Scientist: The binder covers a mostly helical surface, mixing greasy and charged side chains, on the C-terminal domain of a Terrabacteria TetR-type transcriptional regulator.

The target is MNTAAANETPAEQIKYIALGALEDVRRQPEVFRFYLNLFTQPKLDPVVAKYSKMLMDEQARQFEVQTEMFKKLGVKNPRKRSLYFSSTLQGIMLMFSTYPDNFPLEEVKAQIIEEFCCL

The starting nanobody is QVQLQESGGGLVQPGGSLRLSCAASGFTFRPYIMGWFRQAPGKEREFVAASNRLSGSTNYADSVKGRFTISTDNAKNTVYLQMNSLNSGDTAVYYCAASSNYLLLPSPAKSYSYWGQGTQVTVSS

Predicted starting complex, target first:
């Protein structure tokens, strides 16, 4: 069971990214809102700007790894598909974090997985 | 049930070394971000080191850079902290932590959803 983590298929890897991100936002939506606010503010303080750049650089590295998963999955334009996946996932996280009582997280989670991970 | 289980703590002389381990189990997803925090008596829990297993990135607190090394064994879902050149300021309970939120860097404790029970490291001086 645990040995499958090193040999996961690209579809499983993409699925686990979505499941993990959505579970974290479900448990702690205020943490997502904090980082969203950090990313969207003007960067007037040099210390805040440096920290924000460090976060963006890490996200860019993760995005490149994620894009490789879509390439291995066999999609025609892996970078565009990867961007669409990230945009959709972050949109879900935003909606849930701001409207948790009436956002159908479990249904939307199933839908993003079906759209991106079972093709 | 999600579990993080630390081991490898103990008593060590100044200048000595210890290796901590944290095994993760019970996740229905992958905790791509795993890290270490520590808490000395009367102090707030502070960041020590983290690894993002998705990107390959690592991050260290300034107080431990060059002395501590984080590594992972993905087949065992285990993260390690190799601690060298220990001094009395390193005495603390060390906690393993995990997160799968790919939007977060692994520094603030509030960014980690899962925690171990802690293991004591004591540097006698």

What holds them together?

Colleague: The binder's CDR1 lies by target Tyr16 to Glu23, CDR2 by Glu58 to Val65, and CDR3 spans Asp24, Tyr35 and Gln90. Numbering is sequential along each chain. All structures and outcomes here are computed, so real binding may differ.

Scientist: One candidate changes the binder's phenylalanine 29 to leucine, tyrosine 102 to histidine and serine 113 to asparagine. Phe29 rests on target Gly20 and Glu23, Tyr102 on Ile17, Ala21, Gln62 and Leu89, and Ser113 hydrogen-bonds to Asp24, Arg27 and Gln28. Does that help or hurt?

Colleague: It is predicted to hurt badly. No reliable placement emerges, so the blame can't be assigned.

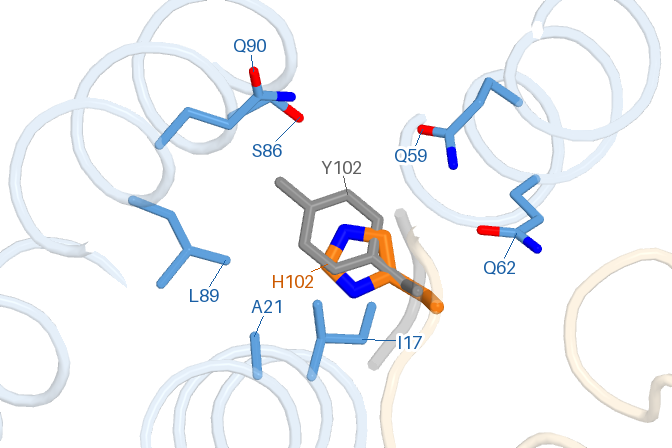
Tyrosine 102 to histidine near target Ile17, Ala21 and Gln62, with old side chains gray, new ones orange and the target blue. Only one of the repeated predictions is pictured each time, with dashes for its possible hydrogen bonds; the description keeps to bonds found in a majority of the models.

Scientist: In CDR3, Ser100 touches target Gly20 and bonds to Asp24 through its backbone. With serine 100 to phenylalanine, is the complex more or less stable?

Colleague: About equally stable, as modelled. Both contacts persist, probably because they depend little on the side chain.

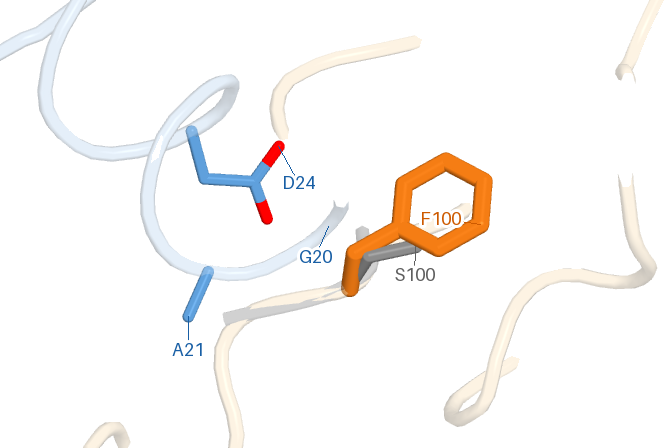
Serine 100 to phenylalanine beside target Gly20, Ala21 and Asp24.

Scientist: Estimate the effect of phenylalanine 29 to tyrosine alone, where the ring meets target Gly20 and Glu23.

Colleague: It likely maintains binding, and the starting design stays. Tyrosine covers target Tyr16, Leu19 and Gly20. Glycine, lacking a side chain, plausibly leaves room for either ring.

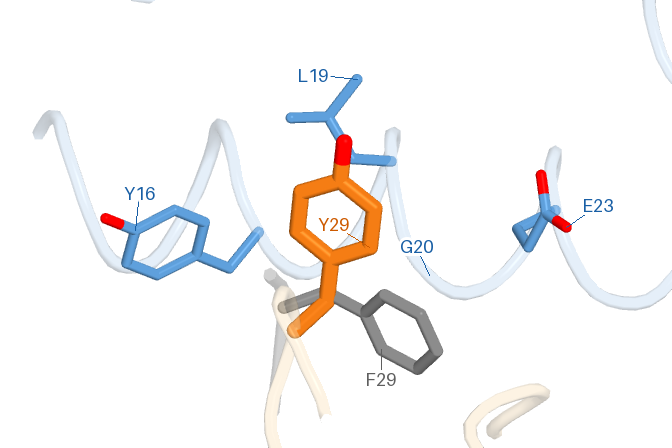
Phenylalanine 29 to tyrosine beside target Tyr16, Leu19, Gly20 and Glu23.

Scientist: CDR3's Pro108 grazes target Tyr35 and Tyr51. What do you predict for proline 108 to leucine?

Colleague: Probably stronger engagement, making this the current lead. Leucine also brushes target Phe34. A greasy side chain may suit these aromatics, or losing proline may relax the loop; such light contacts don't settle it.

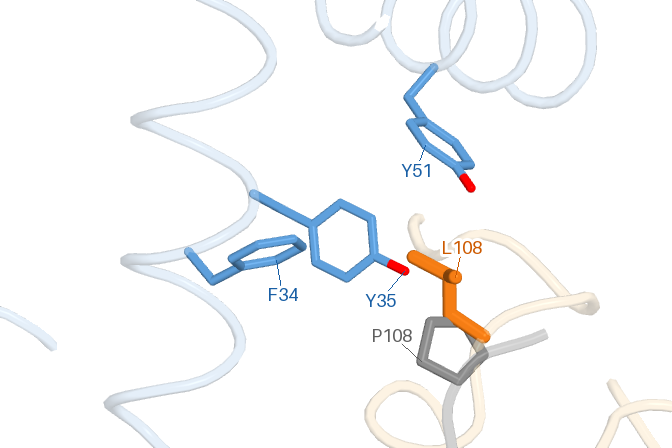
Proline 108 to leucine near target Phe34, Tyr35 and Tyr51.

Scientist: In CDR2, Ser55 leans on target Arg61. Is binding gained or reduced with serine 55 to asparagine?

Colleague: Neither, by prediction, so serine stays. Asparagine adds a hydrogen bond to target Glu58, which may merely replace bonds to water.

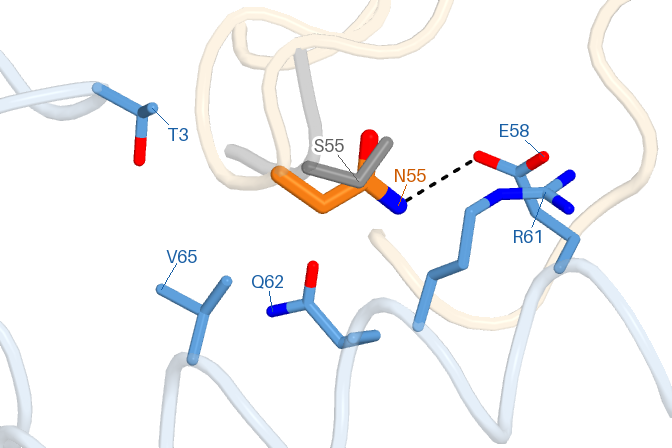
Serine 55 to asparagine near target Glu58 and Arg61.

Scientist: Take threonine 28 to asparagine, phenylalanine 29 to tyrosine and tyrosine 32 to arginine, all in CDR1. Thr28 skims target Met1 and Tyr16, Phe29 meets Gly20 and Glu23, and Tyr32 touches Ile17. Is association disrupted?

Colleague: No, it is predicted to be promoted, and all three enter the current lead. Asn28 stays peripheral, Tyr29 spans target Tyr16, Leu19, Gly20 and Glu23, and Arg32 hydrogen-bonds to Gln62. The binder's Tyr102 also gains a bond to Ser86. These polar pairings may help, but no single mutation earns the credit.

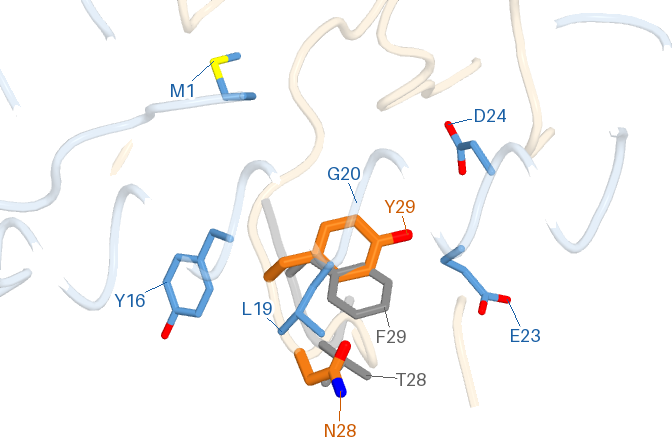
Phenylalanine 29 to tyrosine and threonine 28 to asparagine near target Tyr16, Leu19, Gly20 and Glu23.

Scientist: Consider serine 51 to proline, leucine 54 to isoleucine and leucine 103 to asparagine. Ser51 has no lasting contact, Leu54 touches target Ile17, Gln62, Val65 and Met69, and Leu103 touches Phe32, Tyr35, Leu36 and Gln59. Help or hurt?

Colleague: The prediction is that it hurts greatly. Ile54 keeps only Val65, while Asn103 leaves the hydrophobic residues, retaining Gln59 and bonding to Gln62 through its backbone. Lost nonpolar packing is a plausible cause, though Pro51 could also distort CDR2.

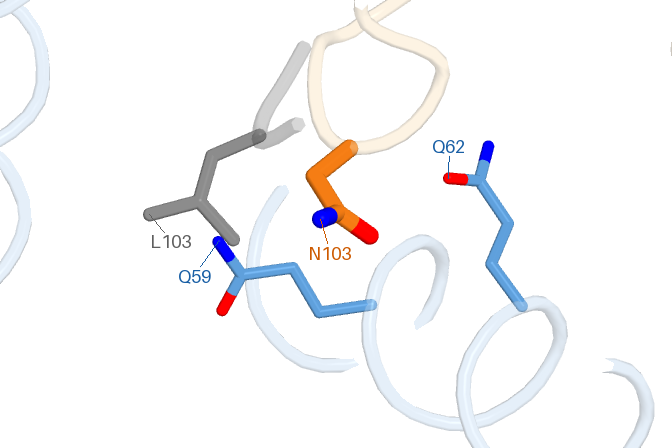
Leucine 103 to asparagine by target Gln59 and Gln62, with the old binder overlaid on the new pose.

Scientist: Tyr29 covers target Tyr16, Leu19, Gly20 and Glu23. Would tyrosine 29 to leucine make the complex more or less stable?

Colleague: Less stable, in the model. Leucine reaches only Leu19, suggesting that this stretch of helix favors a broad, flat ring.

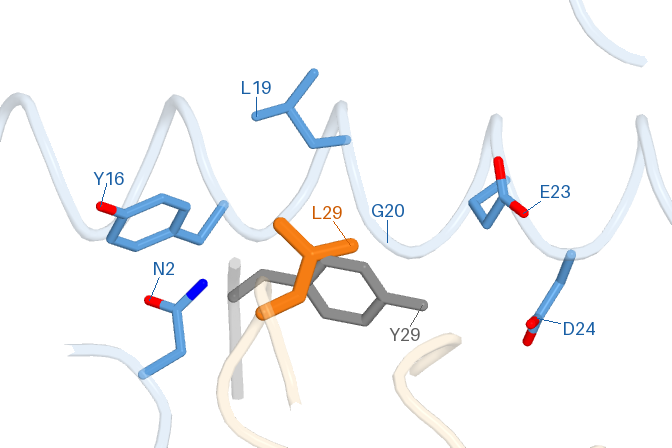
Tyrosine 29 to leucine beside target Tyr16, Leu19, Gly20 and Glu23.

Scientist: Asn28 only brushes target Tyr16 and Leu19. What is your estimate for asparagine 28 to isoleucine?

Colleague: Binding is likely maintained, so asparagine remains. Isoleucine makes no consistent contact, and this edge position presumably contributes little directly.

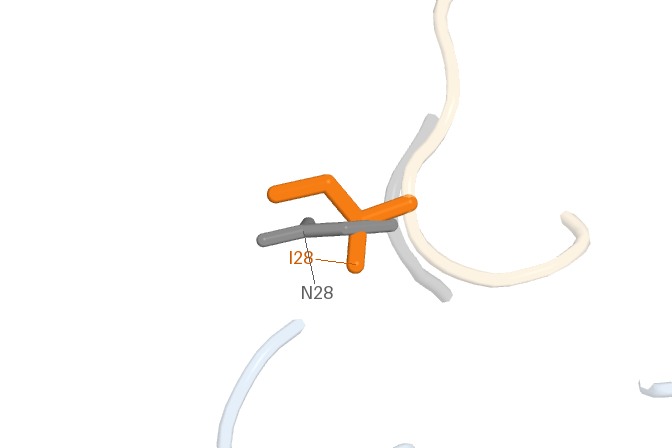
Asparagine 28 to isoleucine, with no target residue near enough to draw.

Scientist: Leu103 sits against target Phe32, Tyr35, Leu36 and Gln59. Predict engagement with leucine 103 to valine.

Colleague: Probably no change, and leucine stays. Valine settles against target Tyr35 and Leu55, so a smaller hydrophobic group apparently suffices.

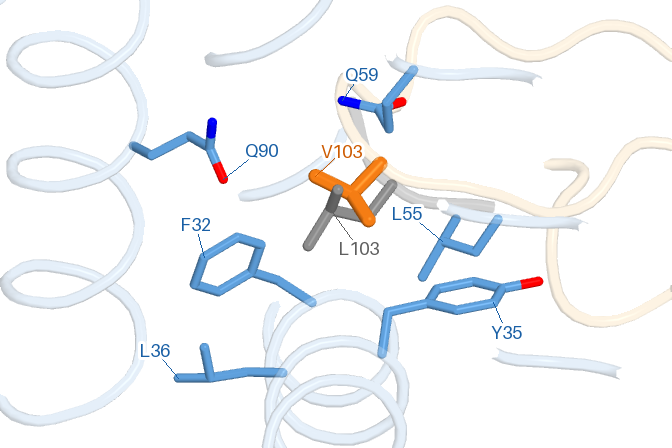
Leucine 103 to valine among target Phe32, Tyr35, Leu36 and Leu55.

Scientist: Another candidate combines proline 31 to leucine, asparagine 52 to serine and leucine 104 to lysine. Pro31 has no regular partner, Asn52 hydrogen-bonds to target Glu58 and Gln62, and Leu104 grazes Tyr35 and Leu55. Is binding gained or reduced?

Colleague: Predicted binding is reduced. Leu31 finds no partner either, and Ser52 keeps both bonds. Lys104 touches Tyr35 and forms a salt bridge with target Asp24, while the binder's Ser100 and Asn101 lose their backbone bonds to that aspartate. Lysine may be competing with them, though it isn't tested alone.

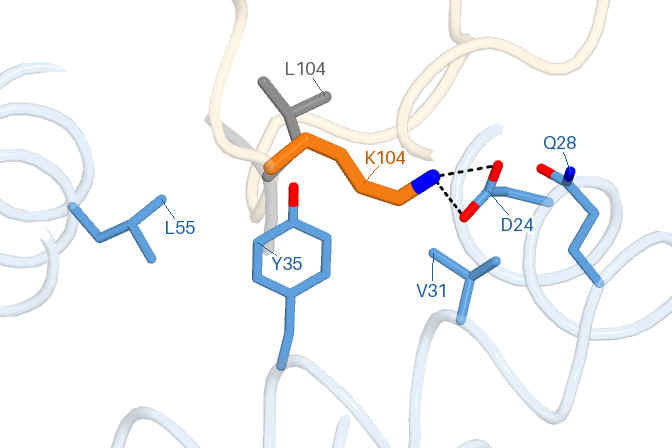
Leucine 104 to lysine near target Asp24 and Tyr35.

Scientist: What about tyrosine 29 to arginine, arginine 53 to tyrosine and leucine 103 to phenylalanine? Tyr29 spans target Tyr16 to Glu23, Arg53 touches Met1, and Leu103 meets Phe32, Tyr35, Leu36 and Gln59. Do they disrupt association?

Colleague: Yes, association is expected to weaken. Arg29 loses Glu23, Tyr53 touches Ala5, and Phe103 trades Leu36 for Leu55 and Gln90. Losing the ring at 29 would fit the leucine result there, but the mutations aren't separated.

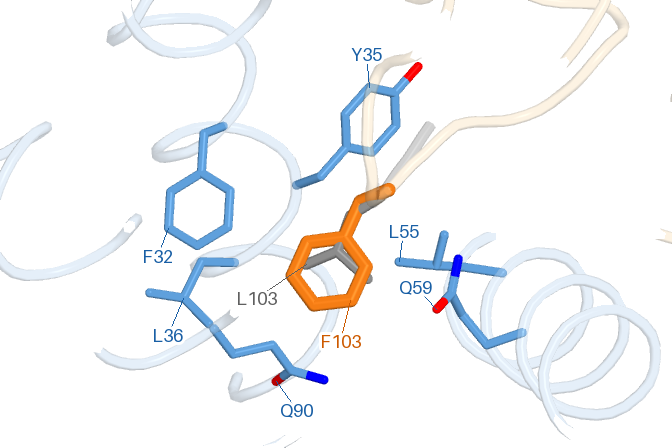
Leucine 103 to phenylalanine among target Phe32, Tyr35, Leu55 and Gln90.

Scientist: CDR3's Ser99 hydrogen-bonds to target Asp24. Does serine 99 to alanine help or hurt?

Colleague: It is predicted to help, and joins the current lead. Alanine hardly contacts Asp24, but hydrogen bonds appear from binder Ser57 to target Arg61, Lys110 to Gln28, and Tyr114 to Glu23, while Tyr102 and Leu103 shed some packing. Perhaps removing the hydroxyl lets the loop settle more favorably.

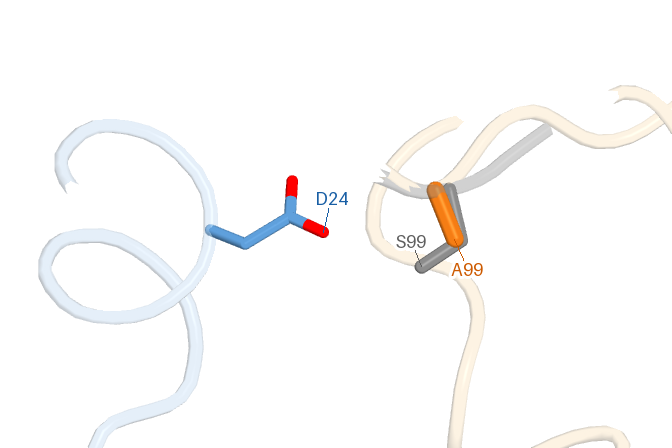
Serine 99 to alanine beside target Asp24.

Scientist: Leu103 now touches target Leu36, Phe39 and Gln59. With leucine 103 to phenylalanine alone, is the complex more or less stable?

Colleague: Computed stability is about equal, so leucine is kept. The ring reaches target Phe32, Tyr35, Phe39, Gln59 and Gln90. Taken with valine, this suggests a site that accepts several hydrophobic sizes without rewarding bulk.

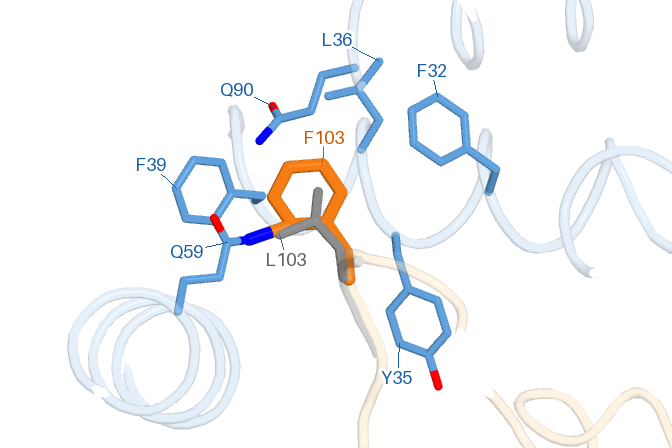
Leucine 103 to phenylalanine among target Phe32, Tyr35, Phe39 and Gln90.

Scientist: Ser113 hydrogen-bonds to target Asp24 and, through its backbone, to Arg27. Estimate the effect of serine 113 to glycine.

Colleague: It likely maintains binding, and isn't carried forward. Of those bonds only the backbone one survives, so the hydroxyl seems dispensable, perhaps because Asp24 has other partners.

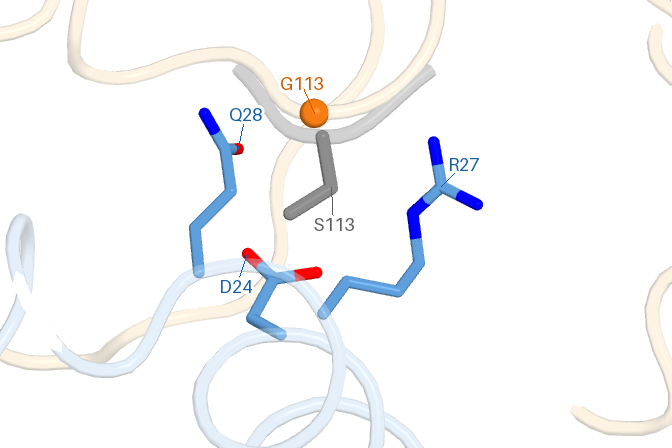
Serine 113 to glycine near target Asp24, Arg27 and Gln28.

Scientist: Take lysine 110 to proline, tyrosine 112 to tryptophan and tyrosine 114 to phenylalanine. Lys110 lies on target Phe34 with a backbone bond to Gln28, Tyr112 skims Gln28, and Tyr114 bonds to Glu23 and rests on Arg27. What happens to engagement?

Colleague: It is probably far weaker. Pro110 and Phe114 make only glancing contacts, and Trp112 none that lasts. Proline lacks a backbone NH and phenylalanine a hydroxyl, which may account for the lost bonds, but each mutation's share is unknown.

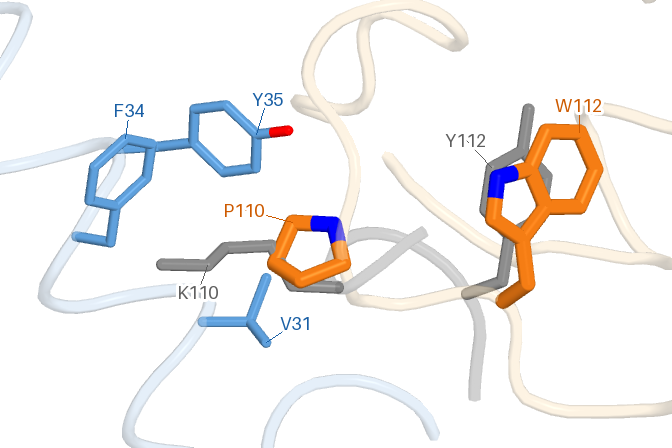
Lysine 110 to proline and tyrosine 112 to tryptophan near target Val31, Phe34 and Tyr35.

Scientist: Which design comes out best overall?

Colleague: The one carrying Asn28, Tyr29, Arg32, Ala99 and Leu108, predicted to bind far better than the start, with a confidently modelled interface.

Its sequence is QVQLQESGGGLVQPGGSLRLSCAASGFNYRPRIMGWFRQAPGKEREFVAASNRLSGSTNYADSVKGRFTISTDNAKNTVYLQMNSLNSGDTAVYYCAAASNYLLLPSLAKSYSYWGQGTQVTVSS

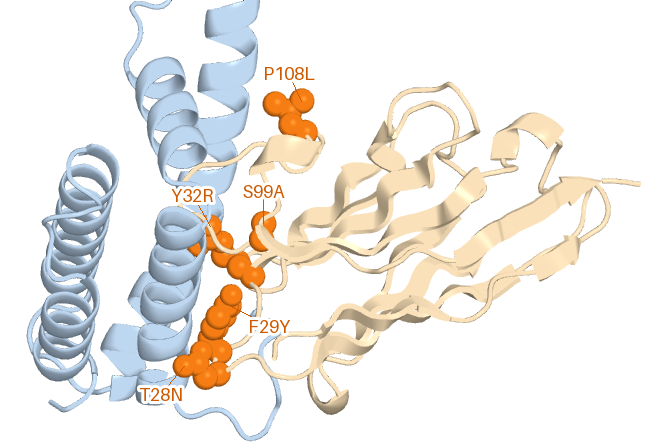
The final complex, with the target pale blue, the binder pale orange and side chains differing from the start as orange spheres.

Scientist: So what does this target want from a binder?

Colleague: The predictions favor an aromatic ring at binder position 29 over target Gly20, alanine at 99 and leucine at 108. Position 103 accepts hydrophobic side chains of several sizes, and the modelled interface also rests on Leu54, Tyr102, Leu104 and Leu105. Small polar CDR2 residues meet target Glu58, Arg61 and Gln62, binder Arg30 and Arg53 pair with Glu8, the backbone at 100 and 101 holds Asp24, and Lys110 and Tyr114 bond to Gln28 and Glu23.

Leucine at 29 is disfavored. On weaker evidence from combined mutations, the predictions also argue against asparagine at 103, lysine at 104, and replacing Tyr102, Lys110 or Tyr114. Adding a hydrogen bond or extra bulk does not by itself ensure a predicted gain.